Nanobody mutations against phosphinothricin acetyltransferase

An arginine on a strand of bacterial phosphinothricin acetyltransferase places a positive charge beside a patch of leucines and a helix bearing an aspartate. This surface is the target, and the binder is a nanobody. All structures and outcomes here come from computation, and none from measurement.

Target sequence: MIREMLPTDGPRVLDIYNMGLESRNATFETTVPLWSDWDKNHLKHSRFVWDADGVVIGWVALSPVSARVMYQGVVEVSIYLDTSCVQKGIGSLLMNHVIQSSENHGIWTLYSSVFPENEGTLKLHDKFNFRCIGYREKIAKLDGVWRDTLLLERRSSVVGKD

Starting nanobody: QVQLQESGGGLVQAGGSLKLSCTASGLVPILQSLGWFRQIARKKREFVASISRIFGTTNYLDSVKGRFIISRDDAKNTLYLQMNSLKPEDTAVYYCAASTGLRAITAAEEVDYWGQGTQVTVSS

In silico complex, binder last:
Amino acid sequence: MIREMLPTDGPRVLDIYNMGLESRNATFETTVPLWSDWDKNHLKHSRFVWDADGVVIGWVALSPVSARVMYQGVVEVSIYLDTSCVQKGIGSLLMNHVIQSSENHGIWTLYSSVFPENEGTLKLHDKFNFRCIGYREKIAKLDGVWRDTLLLERRSSVVGKD
Amino acid sequence: QVQLQESGGGLVQAGGSLKLSCTASGLVPILQSLGWFRQIARKKREFVASISRIFGTTNYLDSVKGRFIISRDDAKNTLYLQMNSLKPEDTAVYYCAASTGLRAITAAEEVDYWGQGTQVTVSS
Repeated sequence: MIREMLPTDGPRVLDIYNMGLESRNATFETTVPLWSDWDKNHLKHSRFVWDADGVVIGWVALSPVSARVMYQGVVEVSIYLDTSCVQKGIGSLLMNHVIQSSENHGIWTLYSSVFPENEGTLKLHDKFNFRCIGYREKIAKLDGVWRDTLLLERRSSVVGKD
Repeated sequence: QVQLQESGGGLVQAGGSLKLSCTASGLVPILQSLGWFRQIARKKREFVASISRIFGTTNYLDSVKGRFIISRDDAKNTLYLQMNSLKPEDTAVYYCAASTGLRAITAAEEVDYWGQGTQVTVSS
């Protein structure tokens, strides 16, 4: 079931994040941050976990894309799932929930930077009507290999429509 | 910012073949879904075929399956429609279409950019 993320989830959130790092298909980051750094760099609202009978198996959180106040409604979304999870649809439920929470908090744009090779996350973003706003050819190295990224956005139809 | 130019239309006898081309220019990398629509006078533009760049999936209008083949050449920024076994009912203006959405286009409402169209006339 989806619930609010608690500070006590920190170790499990970082364990699941590390699974994404180890995949070499989710992020350019290669080291797991301290919880205090992770906490500081993500919004205090719109943080959720999927709790399967006391075991967290996925999470979603938002981070700012700019310190400039005119961009306060533009955030990056991150979703990570335990790679051993066989249950389908958890990513979709997390995305749906964070979209609703983000709009309740005045967010008008969700942004995501994804590897084109990550078919699972591409299908998830497609399901929620993210659109390509850019393609960055060989933008950075991961383990010595130049990687492309696809830049995706979702504009809320309810926040900031006027 | 994005321009789509069609070519290859013309007059052909029933049973014949034509190959349409569509060359894209401008912000081509944001175009993640490409396709072809057609319009018979006084009707809405009808979906014909599409391809998703990132997923590789193709969609076809049922009446053209097995006769039409969509393909692309990324080095030339060109989309193709090979039309075989043409029938008089295939007569229409054919439009190149592109979208920034990830899934292959199936409806006109999903199209972000249109070409100007090329006439295909199939004589009986």

Numbering is sequential, not by an antibody scheme. Residues named from Pro116 upward are the target's, and all lower numbers are the nanobody's. At the start, CDR3 meets the arginine, Arg131, and the aspartate, Asp126. CDR2 lies against the helix and CDR1 against the strand. Each candidate is compared with the parent, the best design so far.

What does Ser33Gly/Ala107Thr do, in CDR1 and CDR3, where neither old residue steadily touches the target? It is predicted to bind better and becomes the parent. The new residues make no steady contact either, but Ile30 gains packing on the target's Cys132 and Arg103 a hydrogen bond to Asn129. The effect is probably indirect, perhaps through loop shape.

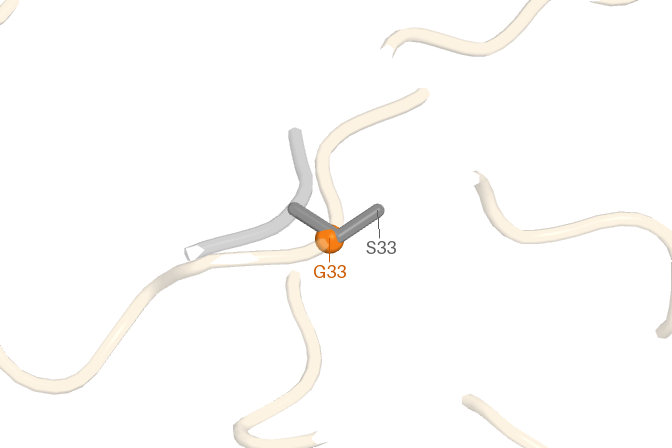
Ser33Gly, with the old side chain gray and the new orange; target residues, blue in other close-ups, are too distant to appear. The close-ups each come from a single predicted structure, whose polar contacts are dashed; the text goes by what most predictions agree on, which may be fewer bonds.

How does Phe55Val/Gly101Ala/Leu102Ile fare? Phe55 in CDR2 rests on the target's Leu122, Lys123 and Asp126. In CDR3, Gly101 grazes Phe130 and Arg131, and Leu102 lies against Asp126 and Leu152. Predicted binding is greatly reduced, and the parent stays. No reliable pose emerges; valine and isoleucine, branched near the backbone, may fit this surface poorly.

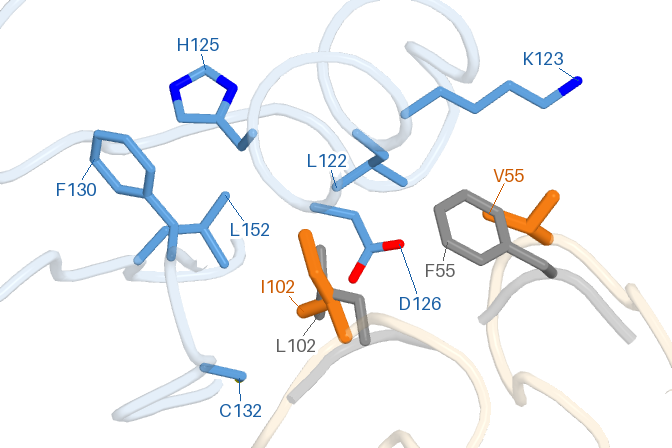
Leu102Ile and Phe55Val near target Leu122, Lys123, Asp126 and Leu152.

What about Leu102Phe/Asp112Gln, which alters that leucine and CDR3's salt bridge to Arg131? The pair is predicted to be very damaging and is dropped. The model finds no convincing placement. The ring may crowd the leucine's space, and neutral glutamine cannot form a salt bridge.

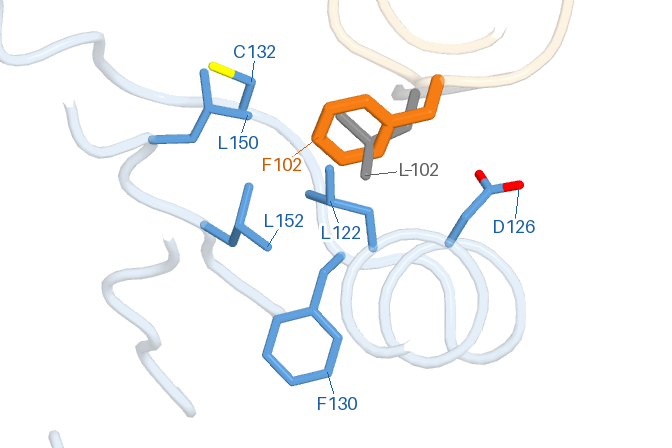
Leu102Phe among target Leu122, Asp126, Leu150 and Leu152.

What follows from Ile54Tyr/Thr100Asn/Arg103Gln? Ile54 in CDR2 touches Pro116 and Leu122. Thr100 hydrogen-bonds to Arg131 and pairs backbone to backbone with Cys132, while Arg103 holds Asp126 through a salt bridge and hydrogen bonds. This candidate is predicted to bind far worse and is set aside. With the pose uncertain, the lost charge opposite Asp126 is only one possible cause.

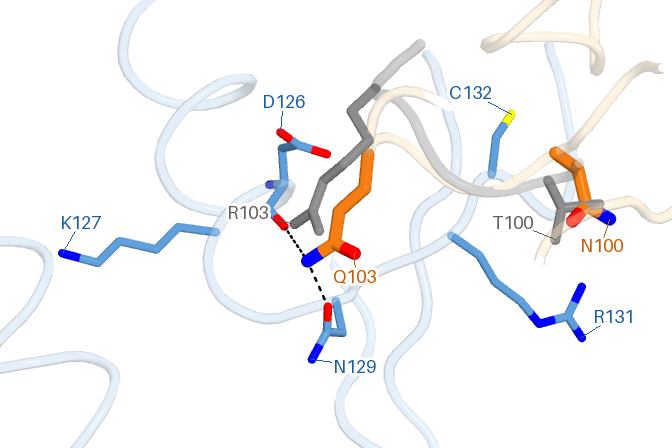
Arg103Gln and Thr100Asn beside target Asp126, Asn129, Arg131 and Cys132.

And Phe55Gly/Asp112Pro, replacing the ring on the helix and the partner of Arg131? Predicted binding is again sharply reduced, so neither is kept. There is no dependable pose, plausibly because glycine offers no side chain for packing and proline removes the charge while constraining the backbone.

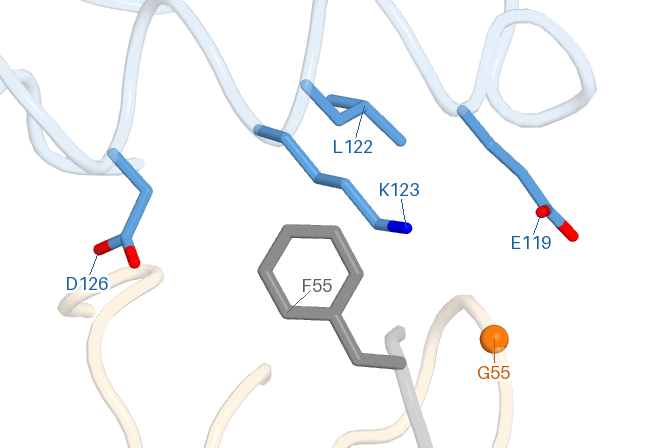
Phe55Gly facing target Glu119, Leu122, Lys123 and Asp126.

How does the strand receive Pro29Tyr/Ile30Trp/Gly101Glu? In CDR1, Pro29 brushes Cys132 and Tyr135, and Ile30 sits on Cys132 and Ile133; Gly101 skims Arg131. The set is predicted to be highly damaging and is discarded. Trp30 lies farther along, on Gly134 and Tyr135, suggesting it is too bulky for the old spot. Tyr29 and Glu101 find no steady partner.

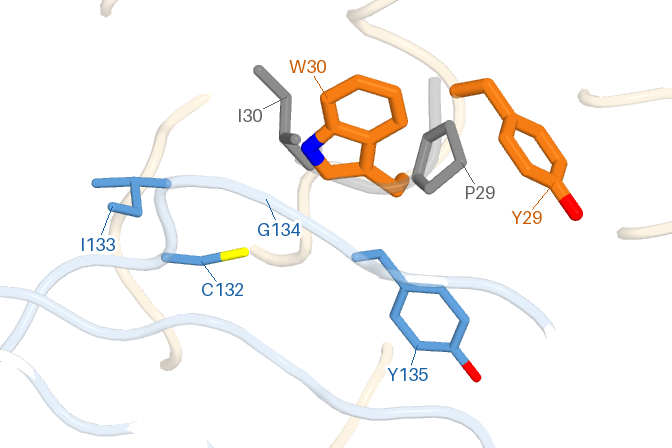
Ile30Trp and Pro29Tyr by target Cys132, Ile133, Gly134 and Tyr135, with the old binder overlaid on the new pose.

What happens with Ile30Leu/Arg103Lys/Asp112Leu, which changes the residues on Ile133, Asp126 and Arg131? It is predicted to bind much worse, leaving the parent in place. Leu30 shifts to Ile133 and Gly134. Lys103 still touches Asp126 but forms no salt bridge and misses Asn129. Leu112 and Thr100 both let go of Arg131, so weaker polar anchoring is a likely cause.

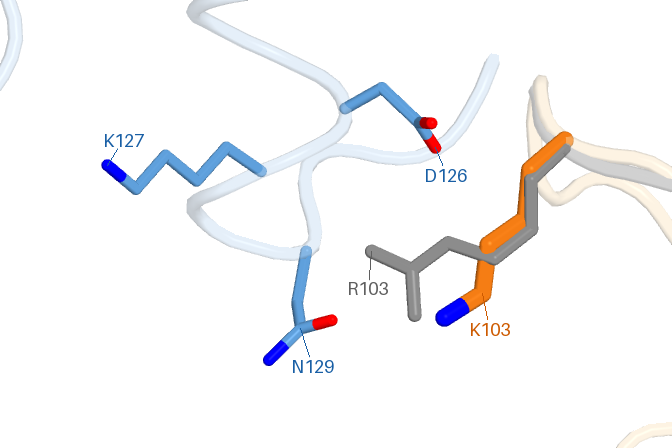
Arg103Lys near target Asp126, Lys127 and Asn129.

Is it different with Arg103Lys/Asp112Asn, which alters both salt-bridging residues but leaves Ile30 alone? Predicted binding is still greatly reduced, and the pair is rejected. Both bridges vanish and Thr100 again releases Arg131. New packing of Pro29 on Tyr135 and Ile54 on Leu150 apparently cannot compensate. Asparagine has aspartate's shape without its charge, though the lysine may share the blame.

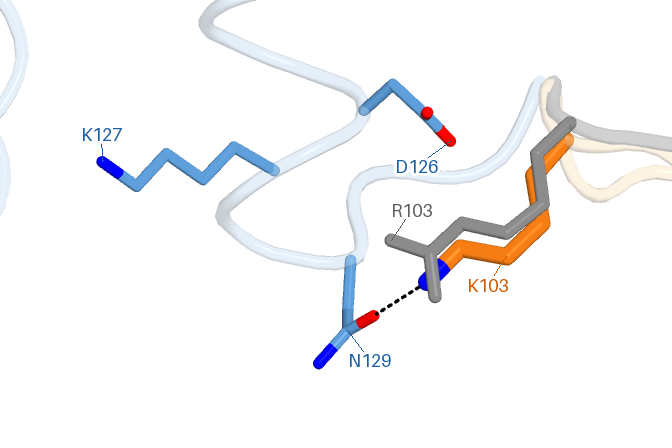
Arg103Lys in this candidate, with target Asp126, Lys127 and Asn129.

Where does Pro29Asp/Thr100Met lead, given proline's light touch on Tyr135 and threonine's bonds to Arg131 and Cys132? It is predicted to be tolerated, with binding about unchanged, and the parent stays. Asp29 leans on Tyr135. Met100 loses the hydrogen bond to Arg131 but keeps the packing and the backbone pairing with Cys132, which may matter more than the hydroxyl.

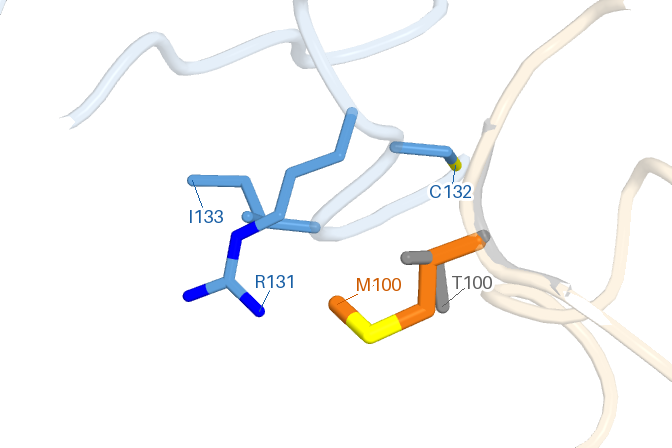
Thr100Met alongside target Arg131, Cys132 and Ile133.

What comes of Ile30Leu/Ile54Trp/Gly101Gln, at positions touching the strand, the Pro116 and Leu122 patch, and the edge of Arg131? The candidate is predicted to bind far worse and goes no further. Trp54 extends to Tyr135 and Leu150, but Leu30 loses Cys132, Gln101 holds nothing steadily, and Thr100 stops packing on Arg131. The larger ring may come at the expense of fit along the strand.

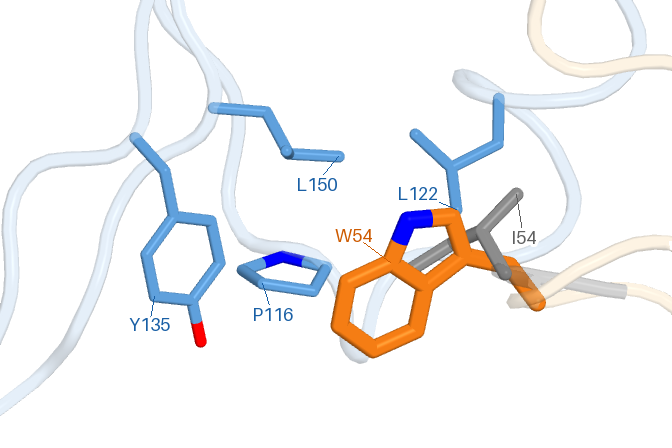
Ile54Trp amid target Pro116, Leu122, Tyr135 and Leu150.

What of Phe55Met/Gly101His/Arg103His, changing the ring on the helix, the glycine near Arg131 and the arginine on Asp126? Predicted binding is improved, and this becomes the parent. His101 packs on Arg131 and hydrogen-bonds to it. His103 hydrogen-bonds to Asp126 without a salt bridge, and Met55 retains only Leu122. The added grip on Arg131 may outweigh those losses, though no mutation is tested alone.

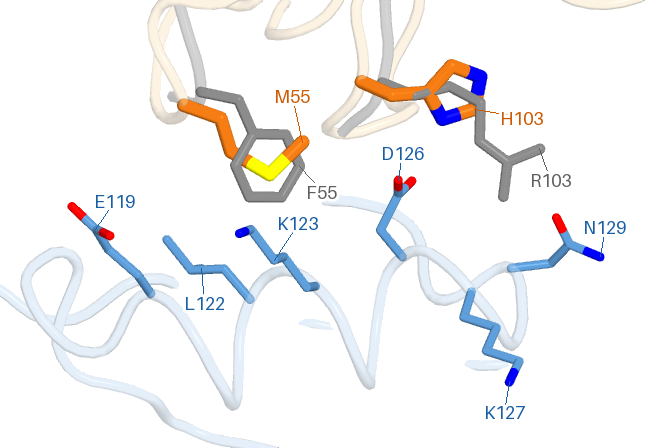
Arg103His and Phe55Met near target Leu122, Lys123, Asp126 and Asn129.

How does His101Gln/Asp112Arg fare, when both old residues hold Arg131? It is predicted to bind worse and is not adopted. Gln101 only grazes Asn129, Thr100 loses its hydrogen bond to Arg131, and Arg112 brings a positive charge close to that same residue, probably causing repulsion.

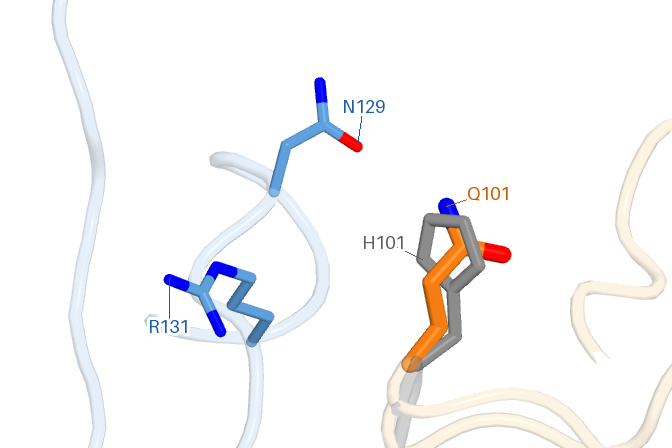
His101Gln with target Asn129 and Arg131.

What does Gln32Leu/Asp112Gly do to CDR1's packing on Cys132 and the bridge to Arg131? The pair is predicted to be very damaging, so the parent stands. Leu32 still meets Cys132, but Gly112 touches nothing steadily, His101 stops packing on Arg131, and both Ile30 and Ile54 shift. The missing acid is the likelier cause.

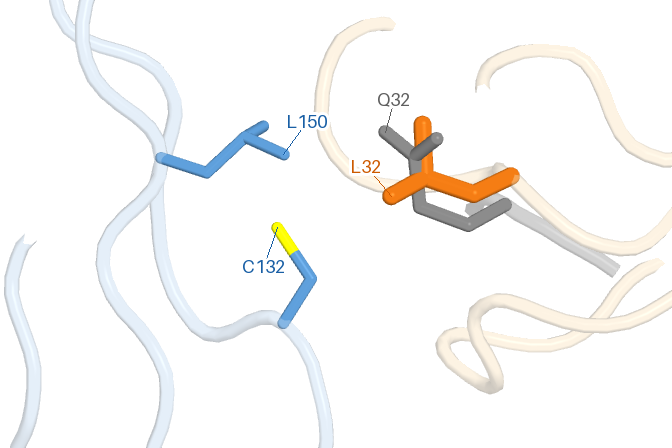
Gln32Leu near target Cys132 and Leu150.

What about Pro29Arg/Met55Phe, where proline skims Cys132 and Tyr135 and methionine touches Leu122? This is predicted to be advantageous and becomes the parent. Arg29 packs on and hydrogen-bonds to Tyr135, and forms a salt bridge with Glu137 in a target loop. Phe55 covers Glu119, Leu122, Lys123 and Asp126, while Leu102 gains Leu122. Both the charge pairing and the broader packing plausibly help.

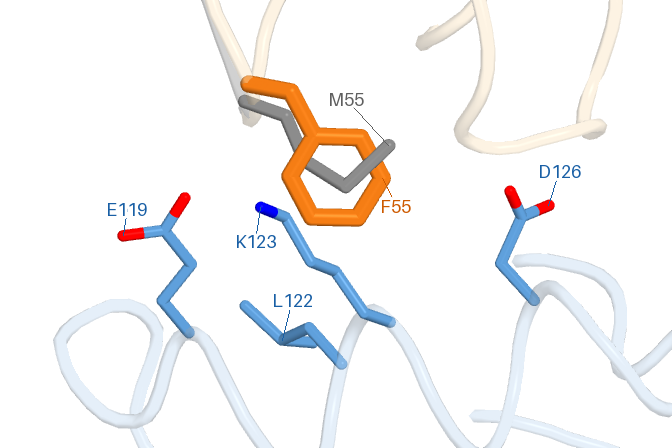
Met55Phe against target Glu119, Leu122, Lys123 and Asp126.

What results from Arg29Ser/Phe55Met/Asp112His, which replaces the partners of Glu137, the helix and Arg131? Predicted binding is greatly reduced, and none is kept. Ser29 hardly reaches the target, Met55 touches only Lys123 and Asp126, and His112 has no steady contact. Since Met55 appears in an earlier parent, the lost salt bridges seem the stronger explanation.

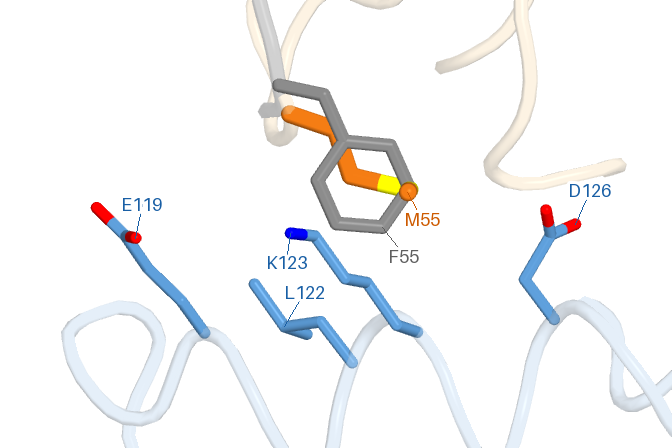
Phe55Met beside target Glu119, Leu122, Lys123 and Asp126.

How does Thr100Ser/His101Asp compare, with threonine bonded to Arg131 and Cys132 and histidine resting on Arg131? It is predicted to bind worse and is dropped. Yet Ser100 keeps those bonds and Asp101 adds a salt bridge to Arg131. Ile30 loses Cys132 and Phe55 loses Glu119, but the contacts do not clearly explain the result.

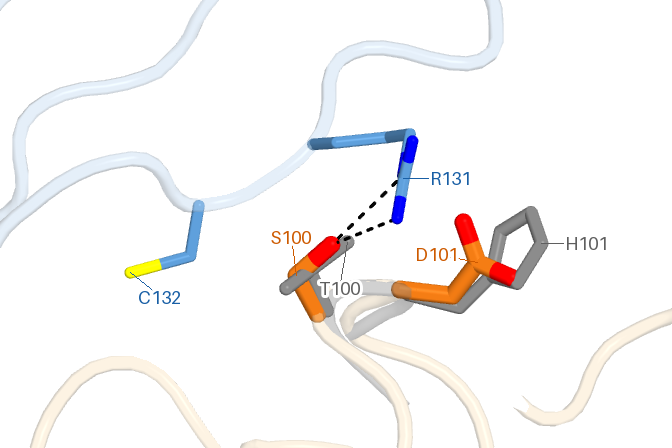
Thr100Ser and His101Asp at target Arg131 and Cys132.

And Ile30Thr/Ile54Leu, where the isoleucines cover Cys132 and Ile133, and Pro116 and Leu122? Predicted binding is reduced, so the parent remains. Thr30 keeps its neighbors and adds Gly134, but is smaller and more polar. Leu54 trades Pro116 for Leu150. Isoleucine may simply fit these nonpolar spots better.

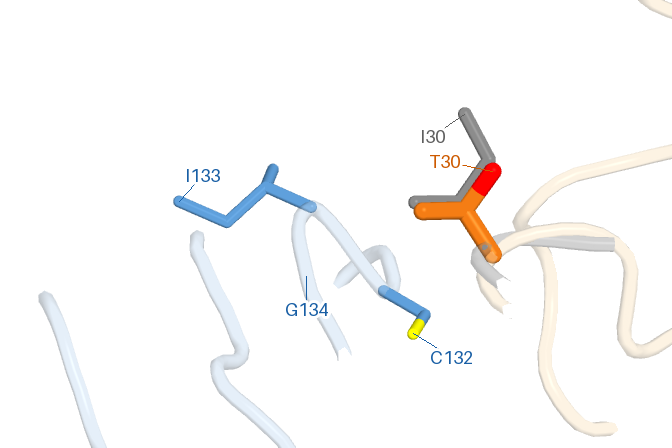
Ile30Thr along target Cys132, Ile133 and Gly134.

The best design overall carries Pro29Arg/Ser33Gly/Gly101His/Arg103His/Ala107Thr, with Phe55 restored. It has a confidently modelled interface and is predicted to bind far better than the start.

Final nanobody: QVQLQESGGGLVQAGGSLKLSCTASGLVRILQGLGWFRQIARKKREFVASISRIFGTTNYLDSVKGRFIISRDDAKNTLYLQMNSLKPEDTAVYYCAASTHLHAITTAEEVDYWGQGTQVTVSS

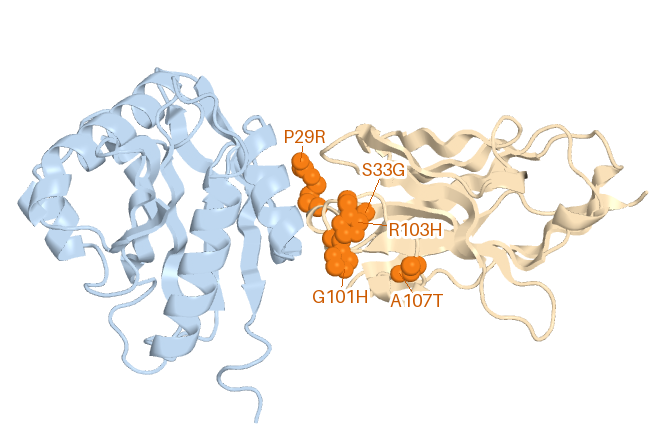
The final complex, with the target pale blue, the binder pale orange and side chains that differ from the start as orange spheres.

So what does this target want? The predictions favor surrounding its Arg131 with the nanobody's Asp112 for charge, His101 for packing and Thr100 for a hydrogen bond, with the backbone at 100 paired to Cys132. Every candidate replacing Asp112 is predicted to bind worse, although each carries other mutations too. Opposite the target's Asp126, they favor a hydrogen-bonding histidine or arginine at 103. They also favor Arg29 reaching Tyr135 and Glu137, Phe55 across the helix, Leu102 between Leu122 and Leu152, and isoleucines at 30 and 54, with Gly33 and Thr107 retained away from the contact surface.

They disfavor designs with a neutral or positive residue at 112, lysine or glutamine at 103, a small residue at 55, or large aromatics at 30, 54 or 102. Because the mutations come in groups, these preferences remain inferences, and extra contacts alone do not guarantee better predicted binding.